Nanobody variants against a Metarhizium CFEM domain protein

The target is the extracellular membrane protein CFEM domain-containing protein from Metarhizium.

Target sequence: MASRCKNNEQWSTTPTDLAAMHASIVAIALALLKGTMAGYAEVCLNKDRGCIDYRVTKDCCAAVGGQQHFEERSHICISNDLCEGNGVNIGAMVNCCEARGAGSRELPYSGFCSATEVPPRC

Starting nanobody, numbered sequentially along the chain: EVQLVESGGGLVQPGGSLTLSCAASGSVSYILYMAWYRQAPGKKRELVAGIFDNGITGYADSVKGRFTISRDNAKNSVYLQMNSLRAEDTAVYYCAVNLDVLIFDIHWGQGTLVTVSS

Modelled complex:
Amino acid sequence: MASRCKNNEQWSTTPTDLAAMHASIVAIALALLKGTMAGYAEVCLNKDRGCIDYRVTKDCCAAVGGQQHFEERSHICISNDLCEGNGVNIGAMVNCCEARGAGSRELPYSGFCSATEVPPRC
Amino acid sequence: EVQLVESGGGLVQPGGSLTLSCAASGSVSYILYMAWYRQAPGKKRELVAGIFDNGITGYADSVKGRFTISRDNAKNSVYLQMNSLRAEDTAVYYCAVNLDVLIFDIHWGQGTLVTVSS
């Protein structure tokens, strides 16, 4: 066993059934890390279907505010600076989606002002 | 099949102003996003300002408060008002348009040179 600093990371593997409840906590922790990072695009998801929830995404995109806006054709909360990909407050969006009973997903920045791996709209 | 025609570049003294214009023509039924990028010698292309069809704008930090982007949807045209120009603004400025946020096929203009020098 590698010592650490590392010894605490061997504890990083979580028990499987706590994973469902701690997946929310881990997702919140990862989202808080991402929440200190600006991003290109975010959506709120219907948890049952994994599709973009129009109302929750739109409302959260507006409520979080800042340098982001809801794009009506794609249903994506997108950065106002587009190709710089720095306008969306990812962590605040995750928190807002979850507070309203939705999942969330940061959409990858592909360059050239595009989002990739976009879920279907509900 | 989208054609972009840029104009308005030139030589200007520090503190001066220029207006860049770009008109899109050809097979264009809808333009989601129009933007200005610039590239100085030896540097990466960078976004200067962008504007969506609904009027939402974005600016690079280095130009906020000095540059204003606007668009005329009836003419498929985008404008960049550049005020308080500095030597660091010297670059080739490119107009770019994007027709679809989901699959970007960015169309570029030929570029117009802006030189800010005493």
């Amino acid at each position: 066993m590698a010592s650490r600093c590392k010894n605490n990371e061997q504890w990083s593997t979580t028990p499987t059934d706590l994973a469902a409840m701690h997946a929310s906590i881990v997702a919140i922790a990862l989202a808080l890390l991402k929440g200190t990072m600006a991003g290109y695009a975010e959506v709120c998801l219907n948890k049952d279907r994994g599709c973009i929830d129009y109302r929750v995404t739109k409302d959260c995109c507006a409520a979080v505010g800042g340098q982001q806006h809801f794009e009506e054709r794609s249903h994506i909360c997108i950065s106002n600076d587009l190709c710089e990909g720095n306008g969306v407050n990812i962590g605040a969006m995750v928190n807002c989606c979850e507070a309203r009973g939705a999942g969330s997903r940061e959409l990858p920045y592909s360059g050239f002002c595009s989002a990739t791996e976009v879920p279907p709209r509900c | 099949e989208v054609q972009l025609v840029e104009s308005g570049g030139g030589l200007v003294q520090p503190g001066g102003s220029l207006t860049l214009s770009c008109a899109a023509s050809g097979s264009v039924s809808y333009i989601l996003y129009m933007a200005w990028y610039r590239q100085a010698p030896g540097k990466k292309r960078e976004l200067v300002a962008g504007i969506f069809d609904n009027g939402i704008t974005g600016y690079a930090d280095s130009v906020k408060g000095r540059f204003t982007i606007s668009r005329d949807n009836a003419k498929n045209s985008v404008y960049l008002q550049m005020n308080s120009l500095r030597a660091e603004d010297t670059a080739v400025y490119y107009c770019a348009v994007n027709l679809d946020v989901l699959i970007f096929d960015i169309h570029w203009g030929q570029g117009t040179l802006v030189t800010v020098s005493s």

All structures here, and all effects on binding, are computed rather than measured.

Design 1. When D105E is applied to the starting binder, contact with the target is predicted to strengthen. Asp105, in the binder's CDR3 loop, has no stable partner, whereas Glu105 just grazes target Ser114. The change keeps the negative charge and adds one methylene of reach, although so faint a contact hardly explains the gain. This design becomes the running best.

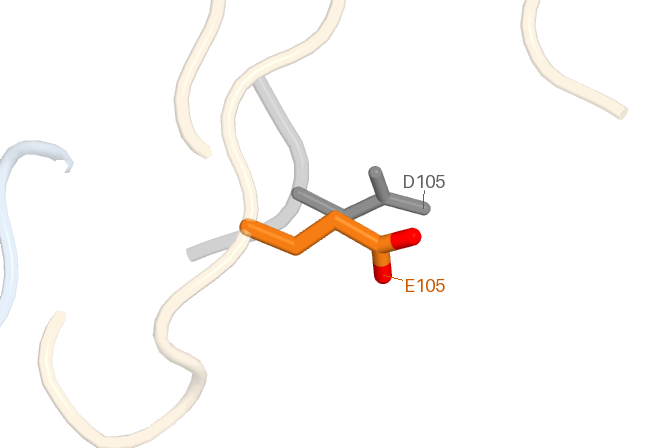
Close-up of D105E, with the old side chain gray and the new one orange; target residues, blue in close-ups, are too distant to be drawn here. Throughout, dashed lines are the polar contacts of just the one model drawn; the text goes by what most predictions agree on, which may be fewer bonds.

Design 2. The predicted binding call for F104P is a gain. In the running best, CDR3 residue Phe104 lies against target Ser110, while the proline rests on target Phe112 instead. Proline is compact and restricts the backbone, so it may help hold the loop in a shape suited to this surface. F104P is carried forward together with D105E.

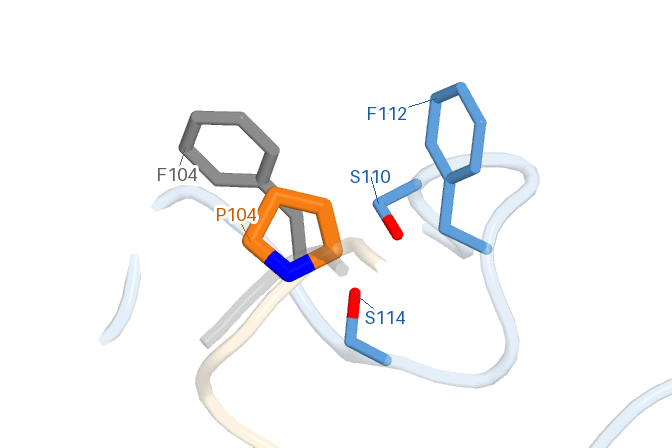
Close-up of F104P with target Ser110, Phe112 and Ser114.

Design 3. When introduced into this binder, F52K impairs modelled binding to the target. Phe52, in CDR2, nestles among target His69, Ile78, Asn80 and Leu82, of which lysine keeps only Leu82. The binder shifts: its Asn54 and Asn98 form hydrogen bonds to target His69 and Ser114, respectively, and its Val101 meets target Ile76, but its Leu32 leaves target Glu71. A flexible, charged chain is probably a poor substitute for a ring on this partly hydrophobic patch. Phe52 stays.

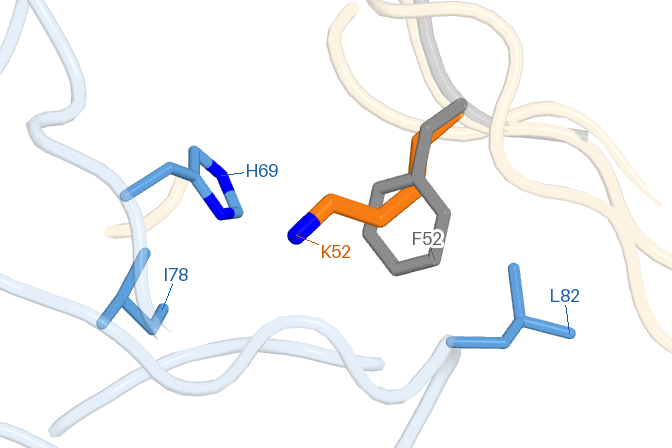
Close-up of F52K, with the old binder laid onto the new pose, showing target His69, Ile78 and Leu82.

Design 4. With the running best as the baseline, D100Q lowers predicted affinity. Asp100, in CDR3, makes only glancing contact with target Arg73 and Ser114. Glutamine brushes target Cys113 instead, and binder Val101 settles against target Glu71. Removing a negative charge near Arg73 may cost an electrostatic attraction that operates even without close contact. The change is not kept.

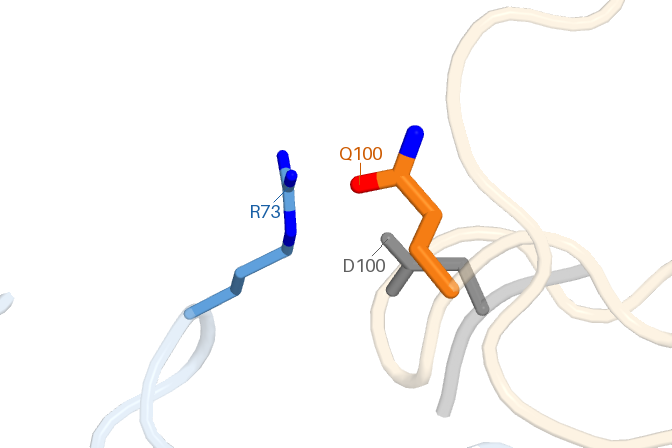
Close-up of D100Q with target Arg73.

Design 5. The binder is changed by P104I, and the computed consequence is impaired binding. Isoleucine leans on target Phe112 just as proline does, and neighbouring binder Ile103 gains a backbone hydrogen bond to target Ser114. The contacts therefore do not account for the loss, though giving up the backbone restraint of proline may contribute. The running best retains Pro104.

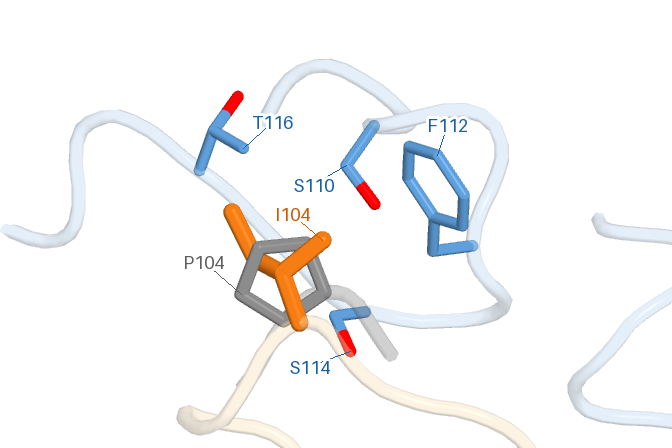
Close-up of P104I with target Ser110, Phe112, Ser114 and Thr116.

Design 6. Predicted binding strength for the V101R variant is far lower than for the running best. Both residues at this CDR3 position make a main-chain hydrogen bond with the backbone of target Ala115. Arginine adds a salt bridge to target Glu71, hydrogen bonds to target Tyr40 and the Cys113 backbone, and packing against target Glu71, Ser74 and Ile78. Binder Asn98 also bonds to target Ser114, but binder Phe52 loses target Ile78. The cost of accommodating a bulky charge and disturbing Phe52 may outweigh all the additions. Val101 stays.

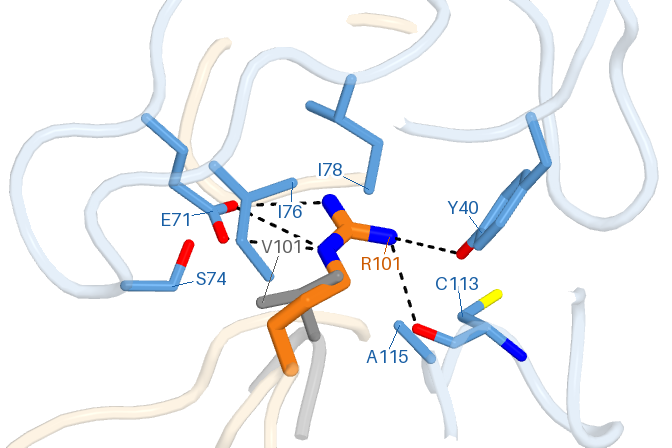
Close-up of V101R with target Tyr40, Glu71, Ser74, Ile76, Ile78, Cys113 and Ala115.

Design 7. When F52M is applied, contact with the target is expected to weaken greatly. The phenylalanine sits against target His69, Ile78, Asn80 and Leu82, but the methionine variant cannot be placed reliably on the target. Since methionine is also nonpolar, hydrophobicity alone seems insufficient here, and the flat, rigid shape of the ring probably matters. The change is dropped.

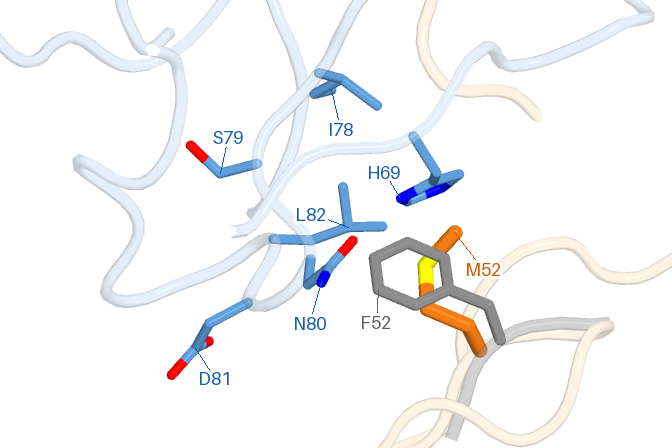
Close-up of F52M with target His69, Ile78, Ser79, Asn80, Asp81 and Leu82.

Design 8. The computed binding call for F52E is a large loss. No dependable bound arrangement emerges, so the glutamate's contacts cannot be described. In the place of Phe52, a carboxylate would face nonpolar target Ile78 and Leu82, which offer little to repay the removal of its surrounding water. The running best is unchanged.

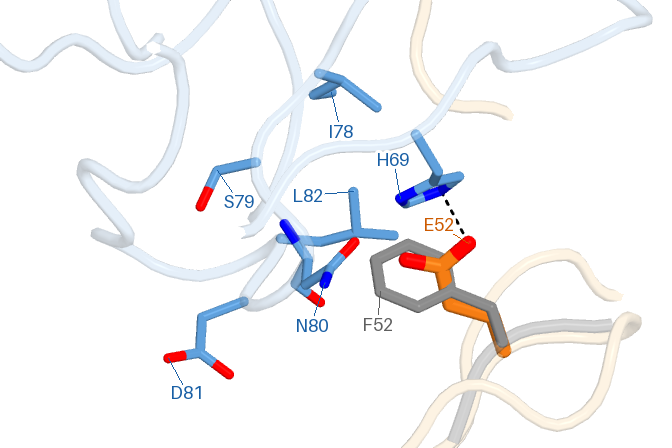
Close-up of F52E with target His69, Ile78, Ser79, Asn80, Asp81 and Leu82.

Design 9. When introduced into this binder, F52H impairs predicted binding. Histidine still lies against target His69 and Asn80, and it forms hydrogen bonds to His69 and the Asn80 backbone. It gives up target Ile78 and Leu82, however, although binder Val101 picks up Ile78. A smaller, polar ring apparently serves the polar side of the patch while missing the hydrophobic side. Phe52 is retained.

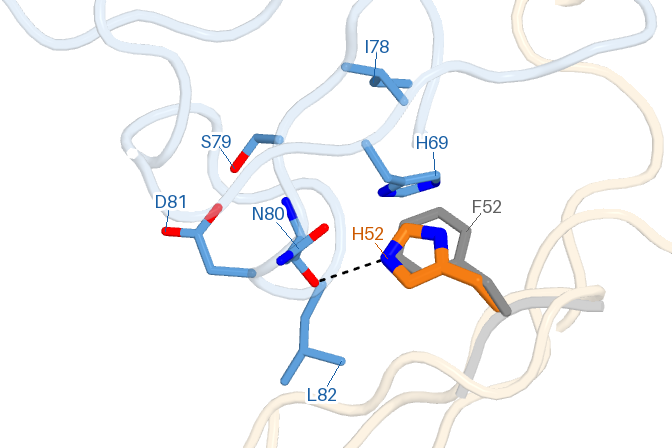
Close-up of F52H with target His69, Ile78, Ser79, Asn80, Asp81 and Leu82.

Design 10. With the running best as the baseline, F52T sharply lowers predicted affinity. The position of this variant on the target is uncertain, leaving no new contacts to compare. Threonine is short and branches close to the backbone, so it probably cannot span the surface from target His69 to Leu82 as phenylalanine does. The change is set aside.

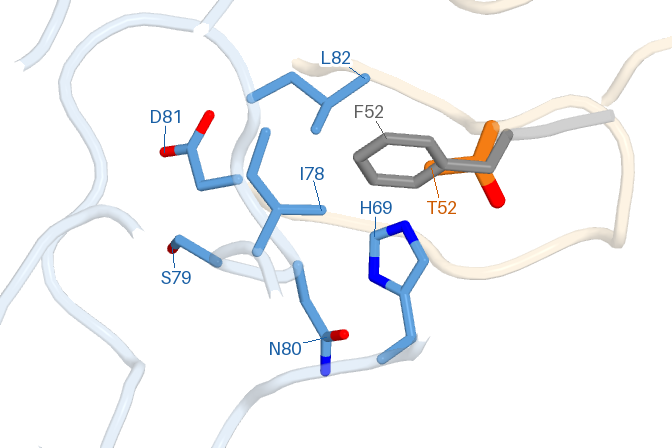
Close-up of F52T with target His69, Ile78, Ser79, Asn80, Asp81 and Leu82.

Design 11. The binder is changed by F52N, and severe impairment of binding is predicted to follow. Again the modelled complex is too uncertain to interpret. An amide could in principle form hydrogen bonds with target His69 or Asn80, but it lacks the broad nonpolar face that Phe52 presents to target Ile78 and Leu82. The running best stands.

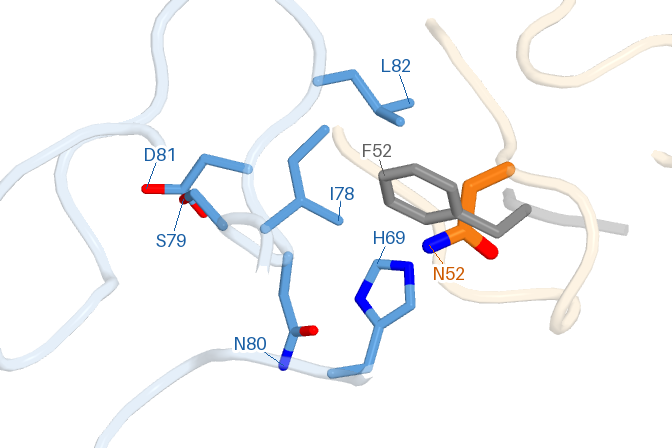
Close-up of F52N with target His69, Ile78, Ser79, Asn80, Asp81 and Leu82.

Design 12. Modelled binding strength for the P104N variant is lower than for the running best. Asparagine forms a hydrogen bond to target Ser114 but surrenders the contact that proline makes with target Phe112. This neutral polar interaction seems too little to compensate for the lost packing and backbone restraint. The change is not carried forward.

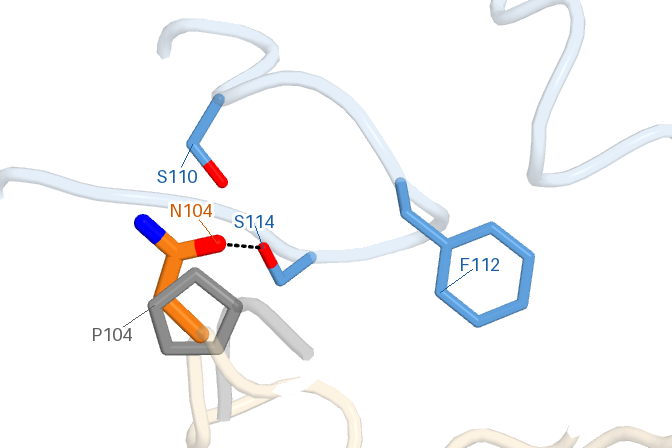
Close-up of P104N with target Ser110, Phe112 and Ser114.

Design 13. When P104D is applied, contact with the target is predicted to strengthen greatly. Where proline only rests on target Phe112, aspartate forms hydrogen bonds to target Ser110, Ser114 and the Phe112 backbone, and fits closely against Phe112 and Ser114. Elsewhere, binder Asp100 gains a salt bridge to target Arg73, and binder Asp53 no longer sits near the like charge of target Glu71. Serine hydroxyls and backbone amides are good donors for a carboxylate, which may explain why aspartate fares better than the similarly sized asparagine. P104D joins D105E in the new running best.

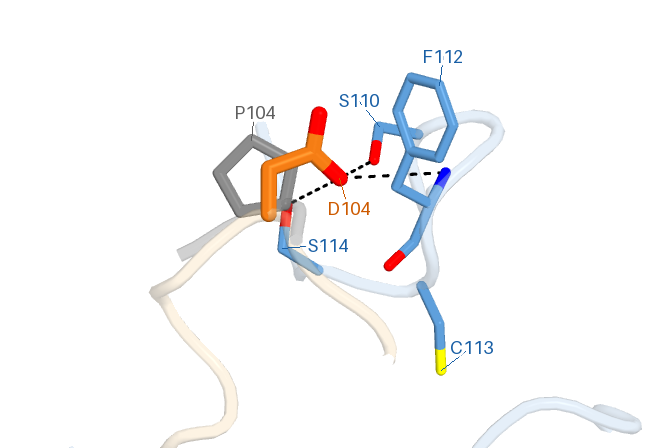
Close-up of P104D with target Ser110, Phe112, Cys113 and Ser114.

Design 14. The predicted binding call for D100E is a large loss. The salt bridge from Asp100 to target Arg73 dwindles to a marginal contact, and binder Asp104 loses its hydrogen bond to the target Phe112 backbone. Binder Asn98 gains bonds to the backbone of target Phe112 and Cys113, and binder Val101 meets target Glu71, without making up the difference. Because the charge is conserved, side-chain length is the likely problem. Asp100 stays.

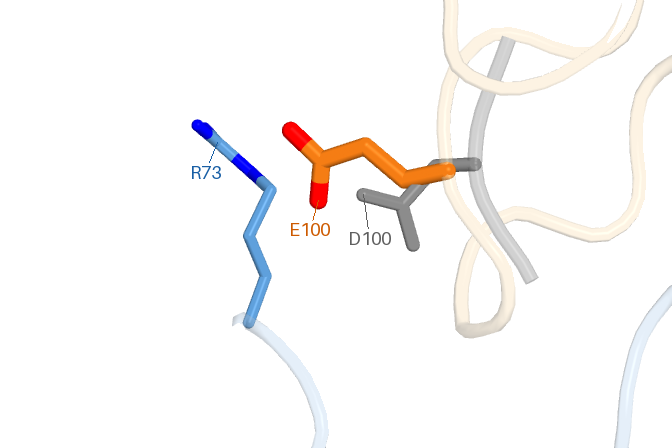
Close-up of D100E with target Arg73.

Design 15. When introduced into this binder, I103R severely impairs computed binding. Ile103, in CDR3, only skims target Cys113 and Ser114, and arginine skims Ser114 alone. The larger differences lie nearby, as binder Asp100 loses its salt bridge to target Arg73 and binder Ile106 parts from target Cys113. Isoleucine may therefore support the loop shape that positions its neighbours. The change is discarded.

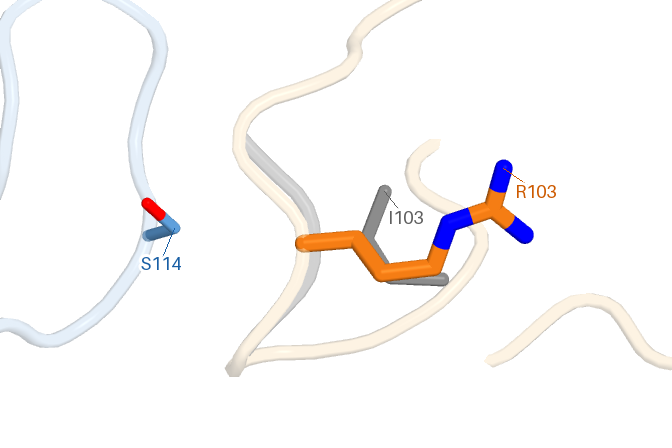
Close-up of I103R with target Ser114.

Design 16. With the running best as the baseline, F52S greatly lowers expected affinity. The packing of Phe52 against target His69, Ile78, Asn80 and Leu82 gives way to a complex with no well-defined orientation. Small, polar serine would leave most of the ring's space empty, and the hydrogen bonds of binder Asp104 apparently cannot compensate. Phe52 is kept.

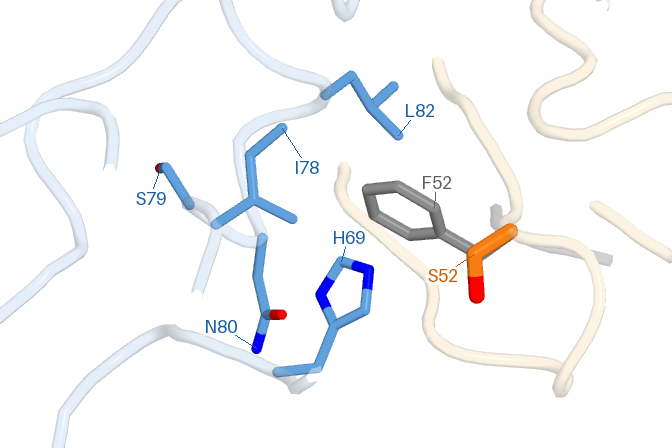
Close-up of F52S with target His69, Ile78, Ser79, Asn80 and Leu82.

Design 17. The binder is changed by I106Y, and the predicted result is much weaker binding. Ile106, in CDR3, lies against target Phe112 and Cys113, while tyrosine keeps Cys113 and trades Phe112 for target Cys83. Binder Asn98 gains a hydrogen bond to the Cys113 backbone and binder Leu102 reaches target Val118, but the salt bridge from binder Asp100 to target Arg73 disappears. The larger ring may push the loop out of its preferred position. Ile106 remains.

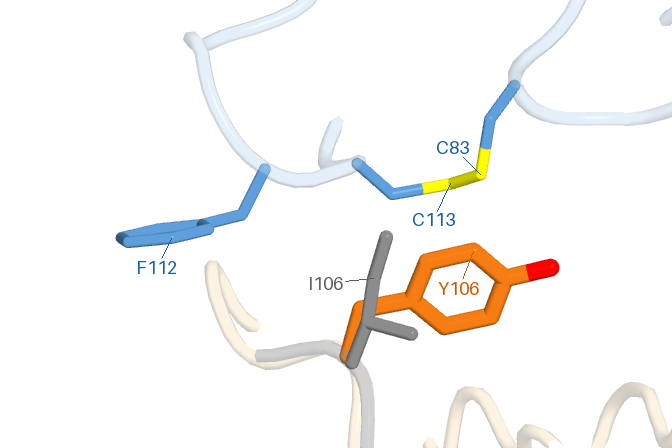
Close-up of I106Y with target Cys83, Phe112 and Cys113.

Design 18. Computed binding strength for the E105I variant is far below that of the running best. Glu105 has only a light contact with target Phe112, and isoleucine has no lasting contact at all, yet binder Asp100 again loses its salt bridge to target Arg73. Direct contacts explain little here, so the effect may arise through loop conformation or the loss of negative charge. Glu105 is retained.

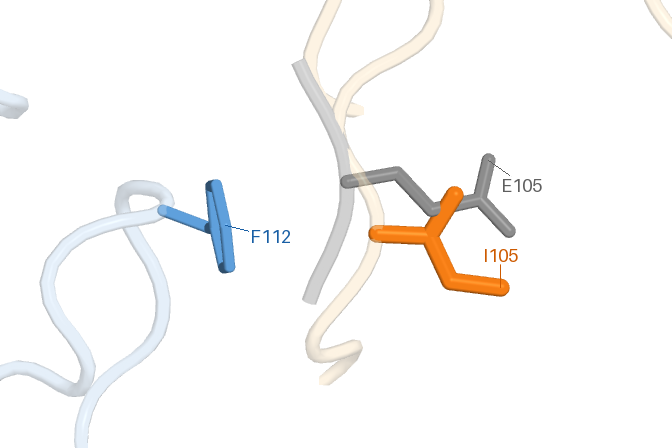
Close-up of E105I with target Phe112.

Design 19. When D104Y is applied, contact with the target is expected to weaken sharply. Tyrosine lies against target Ser114 but makes none of the aspartate's hydrogen bonds. Binder Tyr33 gains contact with target Cys83, Phe112 and Cys113, while binder Phe52 and Asn98 lose target Leu82, and binder Asp100 loses its salt bridge to target Arg73. A bulky ring seems both to forfeit the polar network and to unsettle distant contacts. The change is not kept.

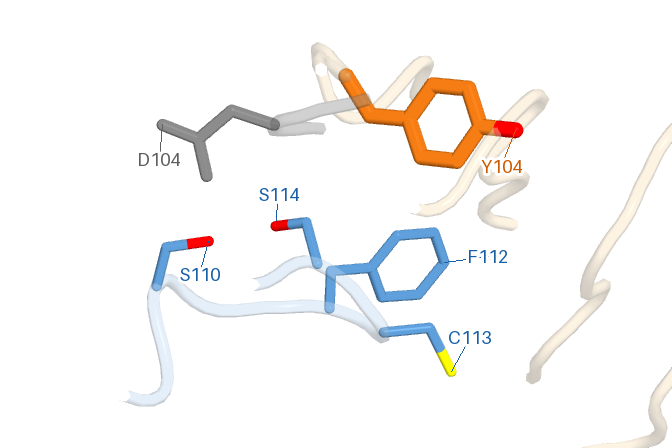
Close-up of D104Y with target Ser110, Phe112, Cys113 and Ser114.

The overall best is design 13, which carries F104D and D105E relative to the start. It is predicted to bind far better than the starting nanobody, and its interface is modelled with confidence.

Final sequence: EVQLVESGGGLVQPGGSLTLSCAASGSVSYILYMAWYRQAPGKKRELVAGIFDNGITGYADSVKGRFTISRDNAKNSVYLQMNSLRAEDTAVYYCAVNLDVLIDEIHWGQGTLVTVSS

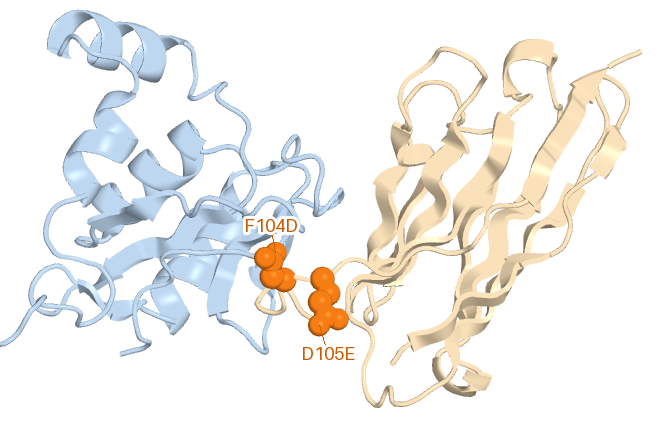
The whole final complex, with the target pale blue, the binder pale orange and the side chains changed by F104D and D105E as orange spheres.

The predictions favor a binder that pairs an aromatic anchor in CDR2 with short acidic side chains in CDR3. Position 52 is best filled by phenylalanine, covering target His69, Ile78, Asn80 and Leu82. Position 104 favors aspartate, which bonds to target Ser110, Ser114 and the Phe112 backbone, and position 100 favors aspartate opposite target Arg73. Around them, the preferred residues among those tried are aliphatic Val101, Ile103 and Ile106, with glutamate at 105. The final model also sets binder Tyr30 against target Arg73, Leu32 against Glu71, Tyr33 and Asn98 against Leu82, Tyr37 and Leu47 against Glu84, and Ile56 against His69 and Asn80, although no design varies these binder positions.

The predictions argue against replacing the Phe52 ring, lengthening or neutralizing Asp100, placing arginine at 101 or 103, placing tyrosine at 104 or 106, and putting isoleucine at 105. They favor keeping the Phe52 packing, the Asp104 hydrogen bonds and the Asp100 salt bridge intact together over adding new contacts at their expense.